# Shaping a minibinder for nucleoid-associated protein H2064_02350

The binder covers a largely hydrophobic surface of the bacterial nucleoid-associated protein H2064_02350: a methionine-rich helix near the N terminus, together with loops at both ends of the chain. The binder itself has 69 residues and three helices.

Target sequence: MKLPGNMKSMMKQAEKMKQQMEQLQEKAGEEIIEVSSGGGMVKVSAKAKGEILSITIEDEIIESKDKEMMQDLIQAAINESLEKGKVTIKETMNKAAAAMGIPPGLL

Starting binder: GPTKKQLLRRHLDSLLAEVRAGATPGDEDAQEGVAQLDYIMEALDEAETDEEVIDLAYLAYFFYARRRA

Folding the sequences together gives this model.
């Protein structure tokens, strides 16, 4: 007997759980990430999925007229926001998978 | 590193060993568990994409988690 009697029902439940996990990942991607660089001179707000919402630049860095420093601080804040967003989503999904008993790396 | 297929196979081998260790001829629930995991192992051998492997992972661990409650 190669096909257990309740396998079709189990397959439907597994698909529903997969859909719930996909919805959770979408919700996690909407979480707001805020980072700063240069001691607060540049602040970036982003969604964890990678959408940049705002960039705030303090007058002090603008008044310095150091274009290269301003570009470096903006780049650093954006890159940090993207990395933090990836970590936030990964941690959310790892917790959900662990709650289901799924080992890390399978999903 | 290992592929998703290799990783799932290693975990399924462990799960099957655990279920077999508890299975006796009169324990229909344990024997059904062995049959279900055997079916999933055979389907995994035929899986060609990561999506197929992921679907099998959900099936295996949804079943296994339910039995451990």

All structures and outcomes here are computed, and none is confirmed by experiment. Each step mutates the baseline, the best design so far. Mutated residues always belong to the binder, and the partners they contact belong to the target.

## Step 1: Phe62Val

Problem: Phe62, on binder helix 3, rests against target Gln13 and Met17. What is the expected effect of valine here?

Solution: It is expected to enhance binding greatly, and becomes the baseline. Val62 meets Met10, Gln13 and Ala14, while binder Lys4 and Glu32 gain hydrogen bonds. The smaller side chain probably lets the target helix settle more snugly.

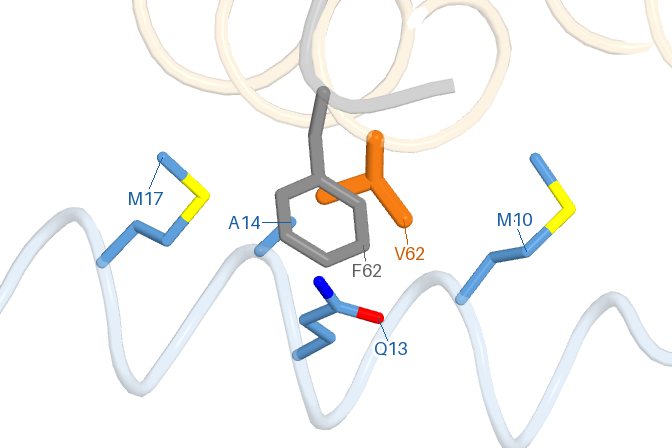
Phe62Val beside target Met10, Gln13, Ala14 and Met17, with the old side chain gray, the new one orange and the target blue. Only one of the repeated predictions is pictured each time, with dashes for its possible hydrogen bonds; some don't hold up in repeat predictions, and the text doesn't count them.

## Step 2: Tyr39Ile+Ile54Tyr

Problem: Tyr39, on helix 2, covers target Met1, Leu3, Pro4, Met7 and Met11; Ile54, on helix 3, touches Leu107. Which ranks higher, variant or baseline?

Solution: The baseline is predicted to bind more strongly. Ile39 keeps only Pro4 and Met7, and Tyr54 just grazes Leu107. Lost packing at either site could be responsible.

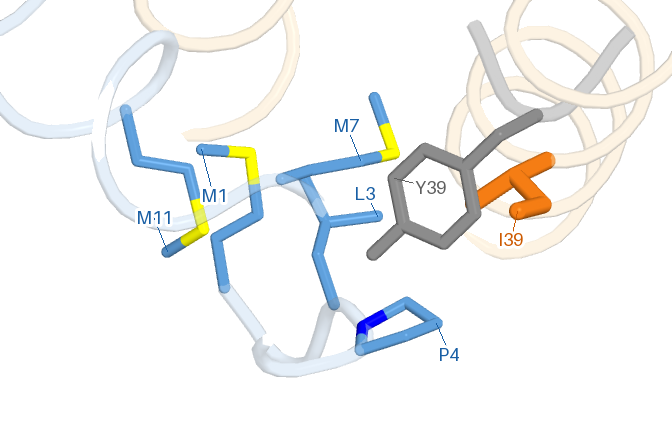
Tyr39Ile with target Met1, Leu3, Pro4, Met7 and Met11.

## Step 3: His11Trp+Tyr64Arg

Problem: His11, on helix 1, touches target Pro103; Tyr64, on helix 3, has no stable partner. Would the variant bind better or worse?

Solution: Better, by prediction, and both mutations are kept. Trp11 spans Ile102, Pro103 and Leu106, while Arg64 brushes Met100 and Gly101. Wider coverage of this nonpolar loop may help, though neither mutation is tested alone.

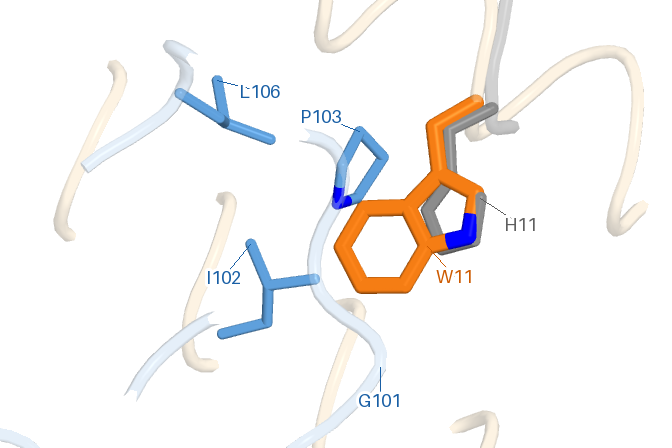
His11Trp with target Gly101, Ile102, Pro103 and Leu106.

## Step 4: Glu32Asp+Arg64Lys

Problem: Glu32, on helix 2, hydrogen-bonds to target Asn6, and Arg64 skims Met100 and Gly101. Is this variant at least as good as the baseline?

Solution: Yes, it is a predicted match, so the baseline stays. Both shorter side chains lose steady contact, suggesting that those interactions contribute little.

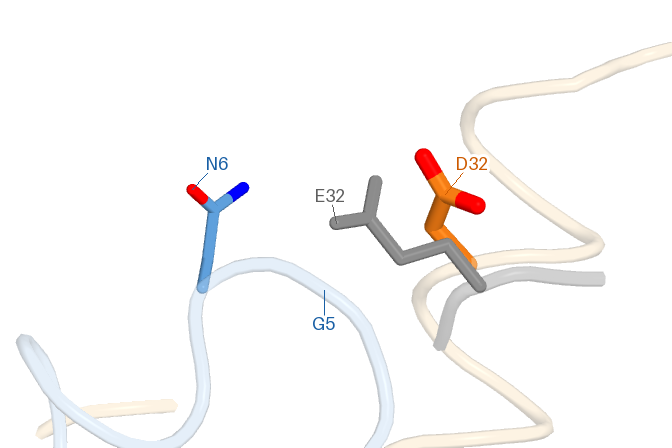
Glu32Asp with target Gly5 and Asn6.

## Step 5: Lys4Trp

Problem: Lys4, on helix 1, hydrogen-bonds to the backbone of target Gly105 and Leu106 and lies against Leu106. What should tryptophan do to binding?

Solution: It is expected to diminish it. Trp4 retains only the Gly105 bond. A flexible, positive lysine probably suits the backbone oxygens of the target's tail better than a rigid ring.

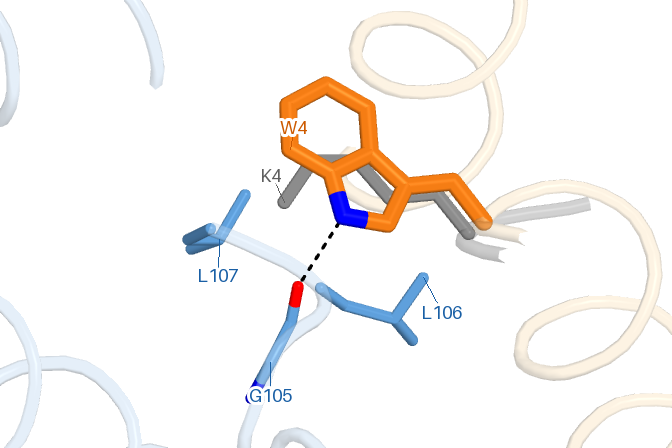
Lys4Trp with target Gly105, Leu106 and Leu107.

## Step 6: Leu7Trp+Tyr39Trp

Problem: Leu7, on helix 1, contacts target Gly105 and Leu106; Tyr39 covers Leu3, Pro4, Met7 and Met11. How does the variant rank?

Solution: The baseline has the stronger modelled binding. Trp7 only grazes Pro103, Pro104 and Leu106, whereas Trp39 stays well packed, so position 7 is the likelier cause.

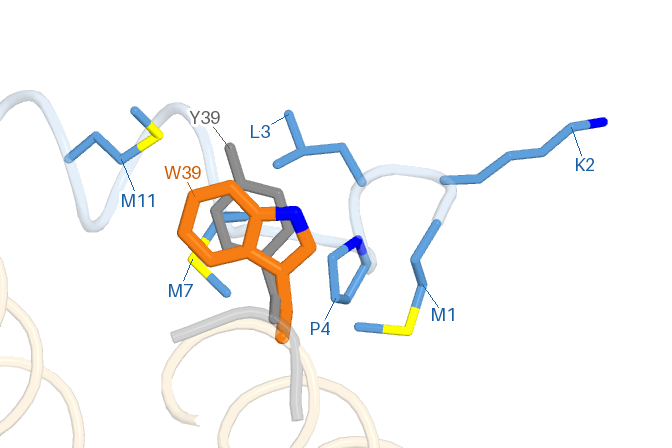
Tyr39Trp with target Met1, Leu3, Pro4, Met7 and Met11.

## Step 7: Ile54Glu+Tyr61Ala

Problem: On helix 3, Ile54 touches target Leu107, and Tyr61 meets Met17, Met100 and Ile102. Does binding improve or decline?

Solution: It is predicted to improve, and both mutations join the baseline. Glu54 keeps Leu107; Ala61 keeps Met17 and Ile102. Binder Tyr58 now reaches Ile102, and binder Lys4 trades its Gly105 bond for one to Leu107. Removing bulk may let the loop settle, though Glu54 could also contribute.

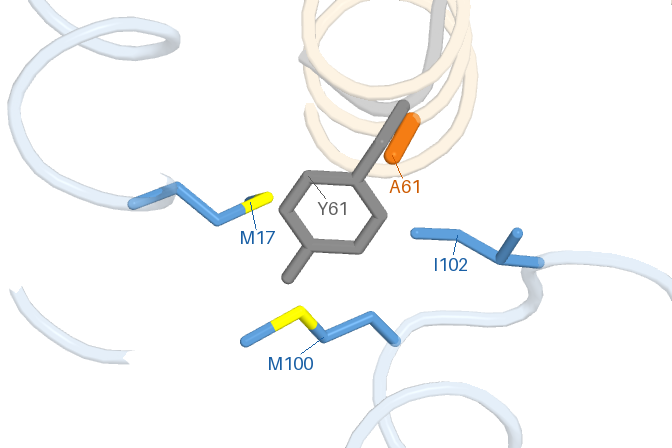
Tyr61Ala with target Met17, Met100 and Ile102.

## Step 8: Glu51Ala+Tyr58Glu

Problem: On helix 3, Glu51 forms a salt bridge with target Lys18, and Tyr58 contacts Ala14, Met17, Lys18, Met21, Ile102 and Leu107. Does the variant at least equal the baseline?

Solution: No, its predicted binding falls short. The salt bridge disappears, and Glu58 keeps only Met17 and Lys18. Either loss could matter.

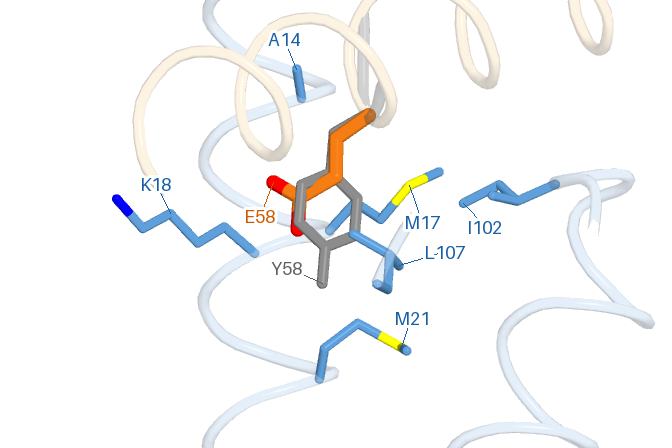
Tyr58Glu with target Ala14, Met17, Lys18, Met21, Ile102 and Leu107.

## Step 9: Ala57Val+Val62Asn

Problem: On helix 3, Ala57 touches target Leu106, and Val62 sits against Met10, Gln13 and Ala14. What effect do you expect?

Solution: Binding is expected to diminish sharply. Neither new residue holds a steady contact, and binder Lys4 loses both backbone bonds. Crowding at 57, a polar amide at 62, or both may dislodge the binder.

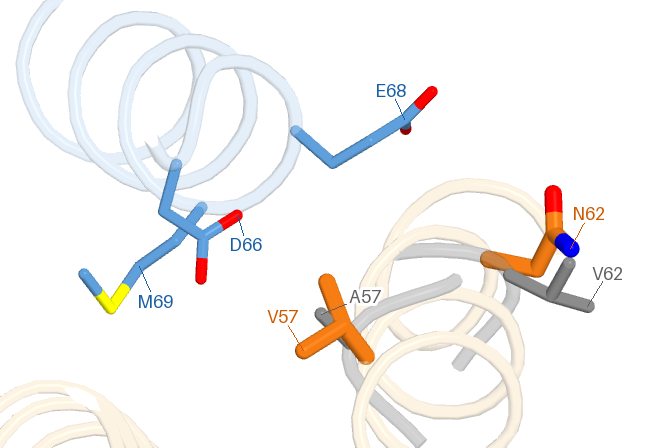
Ala57Val+Val62Asn with target Asp66, Glu68 and Met69, the old binder overlaid on the new pose.

## Step 10: Ala57Gly+Phe63Asp

Problem: Ala57 meets target Leu106, and Phe63, further along helix 3, lies on Met10. Which binds more tightly, variant or baseline?

Solution: The baseline, by prediction. Gly57 hardly reaches Leu106, while Asp63 still contacts Met10. Glycine may loosen the helix, and a charge probably suits methionine poorly.

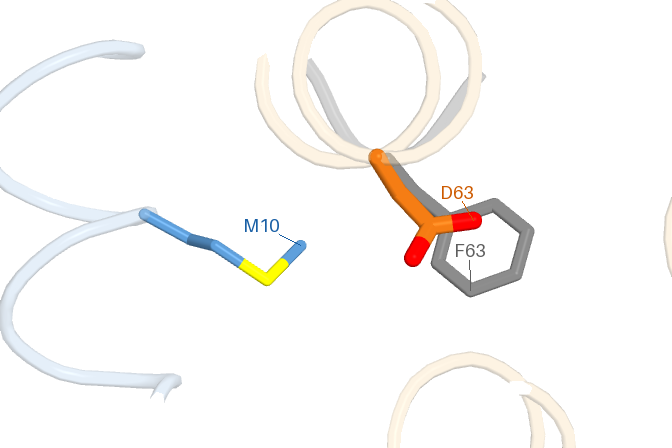
Phe63Asp with target Met10.

## Step 11: Tyr58Asn

Problem: Tyr58 bridges the target's helix and its loop residues Ile102 and Leu107. Would the asparagine variant bind better or worse?

Solution: Far worse, as computed. Asn58 makes only glancing contacts, and binder Ala61 loses Met17. This single mutation suggests that the hydrophobic space between helix and loop needs a large ring.

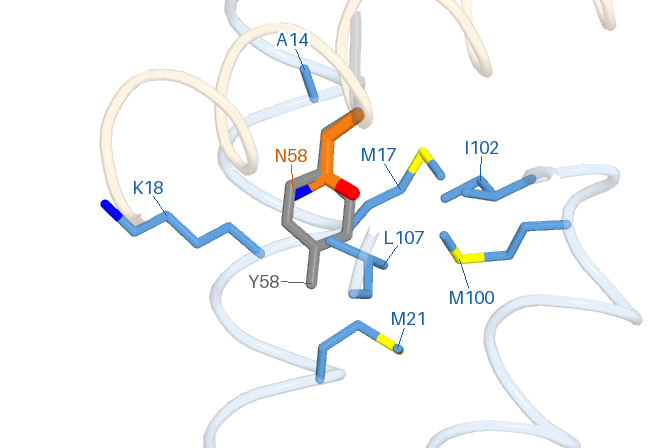
Tyr58Asn with target Ala14, Met17, Met21, Ile102 and Leu107.

## Step 12: Tyr58Phe+Arg64Gln

Problem: Tyr58 lies between the target's helix and loop, and Arg64 touches Gly101. Does the variant meet the baseline's standard?

Solution: Yes, predicted binding is similar, and the baseline stands. Phe58 preserves the tyrosine's contacts, so the hydroxyl seems dispensable. Gln64 hydrogen-bonds to the Gly101 backbone without evident benefit.

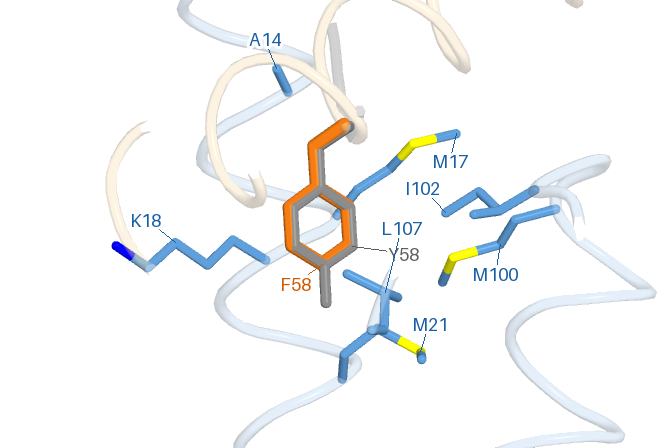
Tyr58Phe with target Ala14, Met17, Met21, Ile102 and Leu107.

## Step 13: Tyr39Trp+Arg66Lys

Problem: Tyr39 now contacts target Leu3 and Met7. Arg66, on helix 3, hydrogen-bonds to Ser9 and Gln13 and touches Met10. How should binding respond?

Solution: Essentially no change is expected, and neither mutation is kept. Trp39 adds Met1, Pro4 and Met11, while Lys66 retains only Met10. The gain and loss may cancel, or both may be minor.

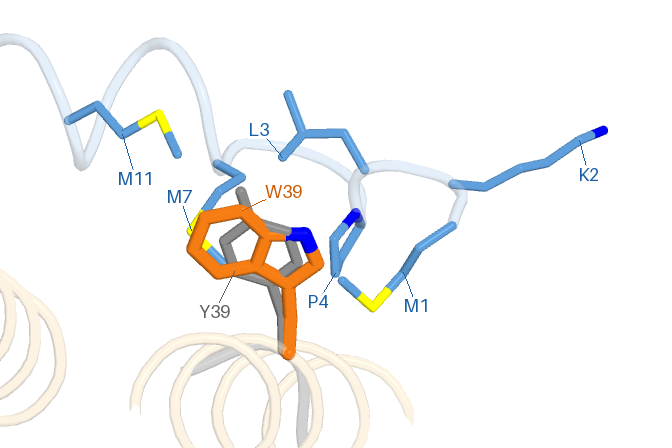
Tyr39Trp with target Met1, Leu3, Pro4, Met7 and Met11.

## Step 14: Leu8Tyr+Gln36Trp

Problem: Leu8, on helix 1, touches target Leu106; Gln36, on helix 2, meets Met7 and Met10. Which design ranks higher?

Solution: The baseline, by a wide predicted margin. Tyr8 keeps Leu106 and Trp36 adds Pro4 and Asn6, but binder Lys4 and Glu32 each lose a hydrogen bond. The extra bulk may disturb the surrounding fit.

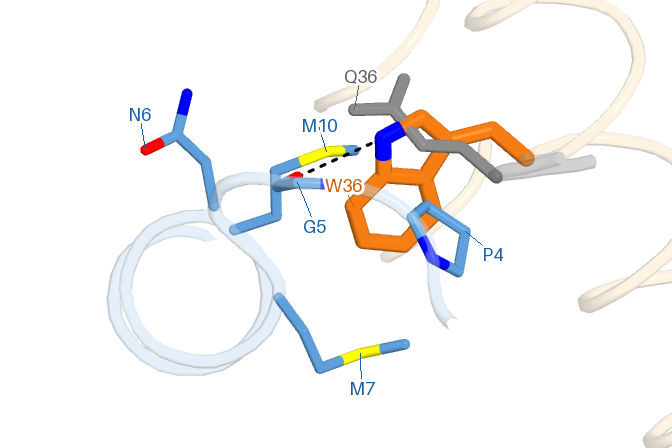
Gln36Trp with target Pro4, Asn6, Met7 and Met10.

## Step 15: Glu32Thr

Problem: Glu32 hydrogen-bonds to target Asn6. Would the design bind better or worse with threonine?

Solution: Neither; it is predicted to be similar, and Glu32 stays. Thr32 merely brushes Gly5, again suggesting that the Asn6 bond is optional.

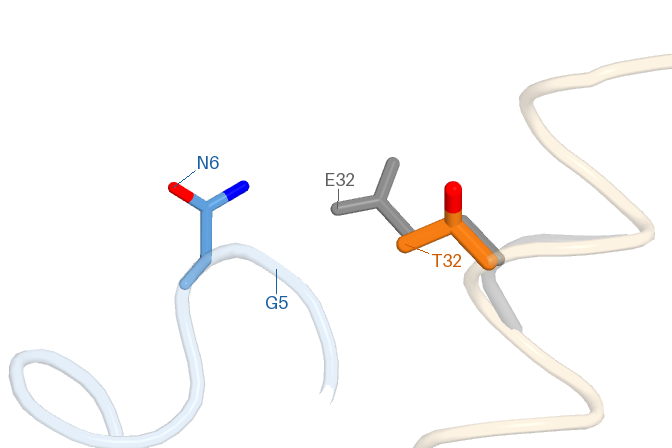
Glu32Thr with target Gly5 and Asn6.

## Step 16: Val34Ile+Tyr58Phe

Problem: Val34, on helix 2, has no regular partner, while Tyr58 spans the target's helix and loop. Is the variant at least as good?

Solution: Yes, it matches the baseline in prediction without replacing it. Ile34 stays off the interface, and Phe58 again reproduces the tyrosine's packing.

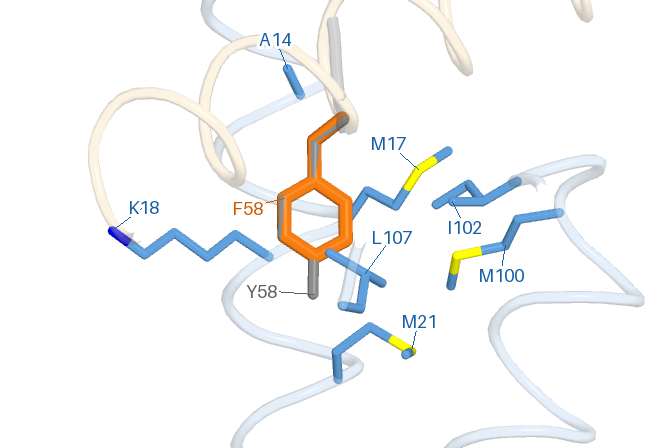
Tyr58Phe with target Ala14, Met17, Met21, Ile102 and Leu107.

## Step 17: Trp11His+Glu28Pro

Problem: Trp11 covers target Gly101, Ile102, Pro103 and Leu106; Glu28, on helix 2, makes no lasting contact. What is the expected effect?

Solution: Little or none is expected, so the baseline holds. His11 keeps only Pro103, and Pro28 gains no partner. The contacts do not explain the tie, which cautions against crediting tryptophan alone for step 3.

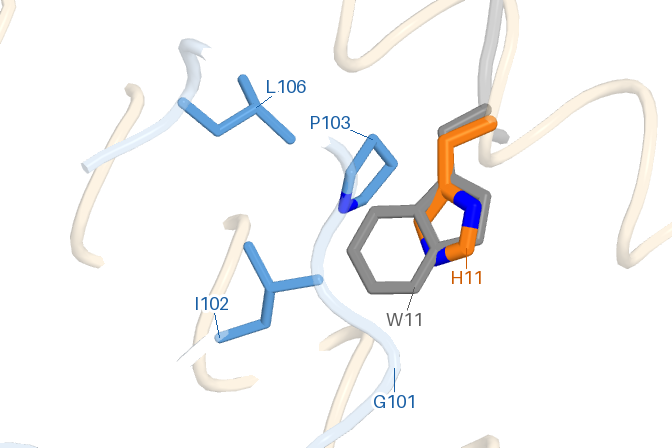
Trp11His with target Gly101, Ile102, Pro103 and Leu106.

## Step 18: Leu7Ser+Trp11Ile

Problem: Leu7 rests on target Gly105 and Leu106, and Trp11 covers the same loop. Does the variant or the baseline bind more strongly?

Solution: The baseline is predicted to. Ser7 scarcely reaches Leu106, Ile11 keeps only Pro103, and binder Lys4 loses its backbone bonds. Trimming both side chains probably leaves the loop poorly supported.

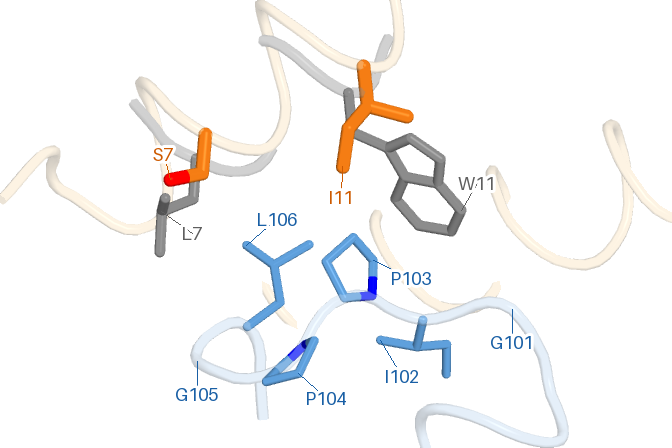
Leu7Ser+Trp11Ile with target Gly101 through Leu106.

## Step 19: Ala57Phe+Arg64Phe

Problem: Ala57 touches target Leu106, and Arg64 touches Gly101. With phenylalanine at both positions, would the binder hold the target more or less tightly?

Solution: Less tightly, as modelled. Phe57 adds Ile102 and Leu107, and Phe64 adds Met100, but binder Lys4 loses Leu106 and binder Leu7 loses Gly105. The rings may displace the loop from helix 1.

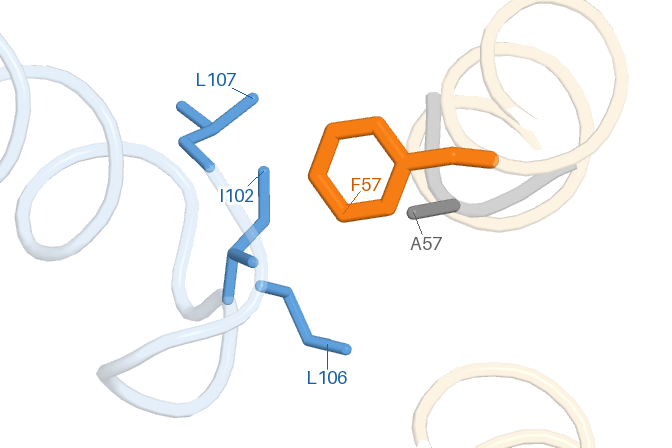
Ala57Phe with target Ile102, Leu106 and Leu107.

## What this target wants

The best design comes from step 7 and carries His11Trp+Ile54Glu+Tyr61Ala+Phe62Val+Tyr64Arg. It is predicted to bind far better than the start, with a confidently modelled interface.

Final binder: GPTKKQLLRRWLDSLLAEVRAGATPGDEDAQEGVAQLDYIMEALDEAETDEEVEDLAYLAAVFRARRRA

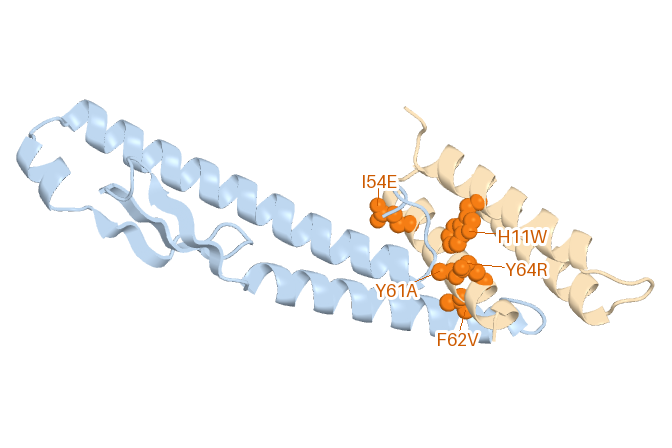
The final complex, with the target pale blue, the binder pale orange and side chains that differ from the start as orange spheres.

On binder helix 3, the predictions favor tyrosine or phenylalanine at 58, bridging the target's helix and C-terminal loop, with compact nonpolar neighbors: valine at 62 and, on evidence from paired mutations, alanine at 57 and 61. The best design also keeps Leu59 and Phe63 against target methionines, and Glu51 and Asp55 paired with target Lys18.

On helix 1, they favor lysine at 4 for backbone hydrogen bonds, leucines at 7 and 8 against target Leu106, and tryptophan or histidine at 11. On helix 2, an aromatic residue at 39 appears to suit the target's N terminus. Binder positions 32, 64 and 66 tolerate the polar alternatives tried on the baseline.

The predictions disfavor short polar residues at 58 and tryptophan at 4. Paired mutations also warn against polar residues at 7, 62 and 63, and against extra bulk at 7, 8, 36 and 57, even where it adds contacts.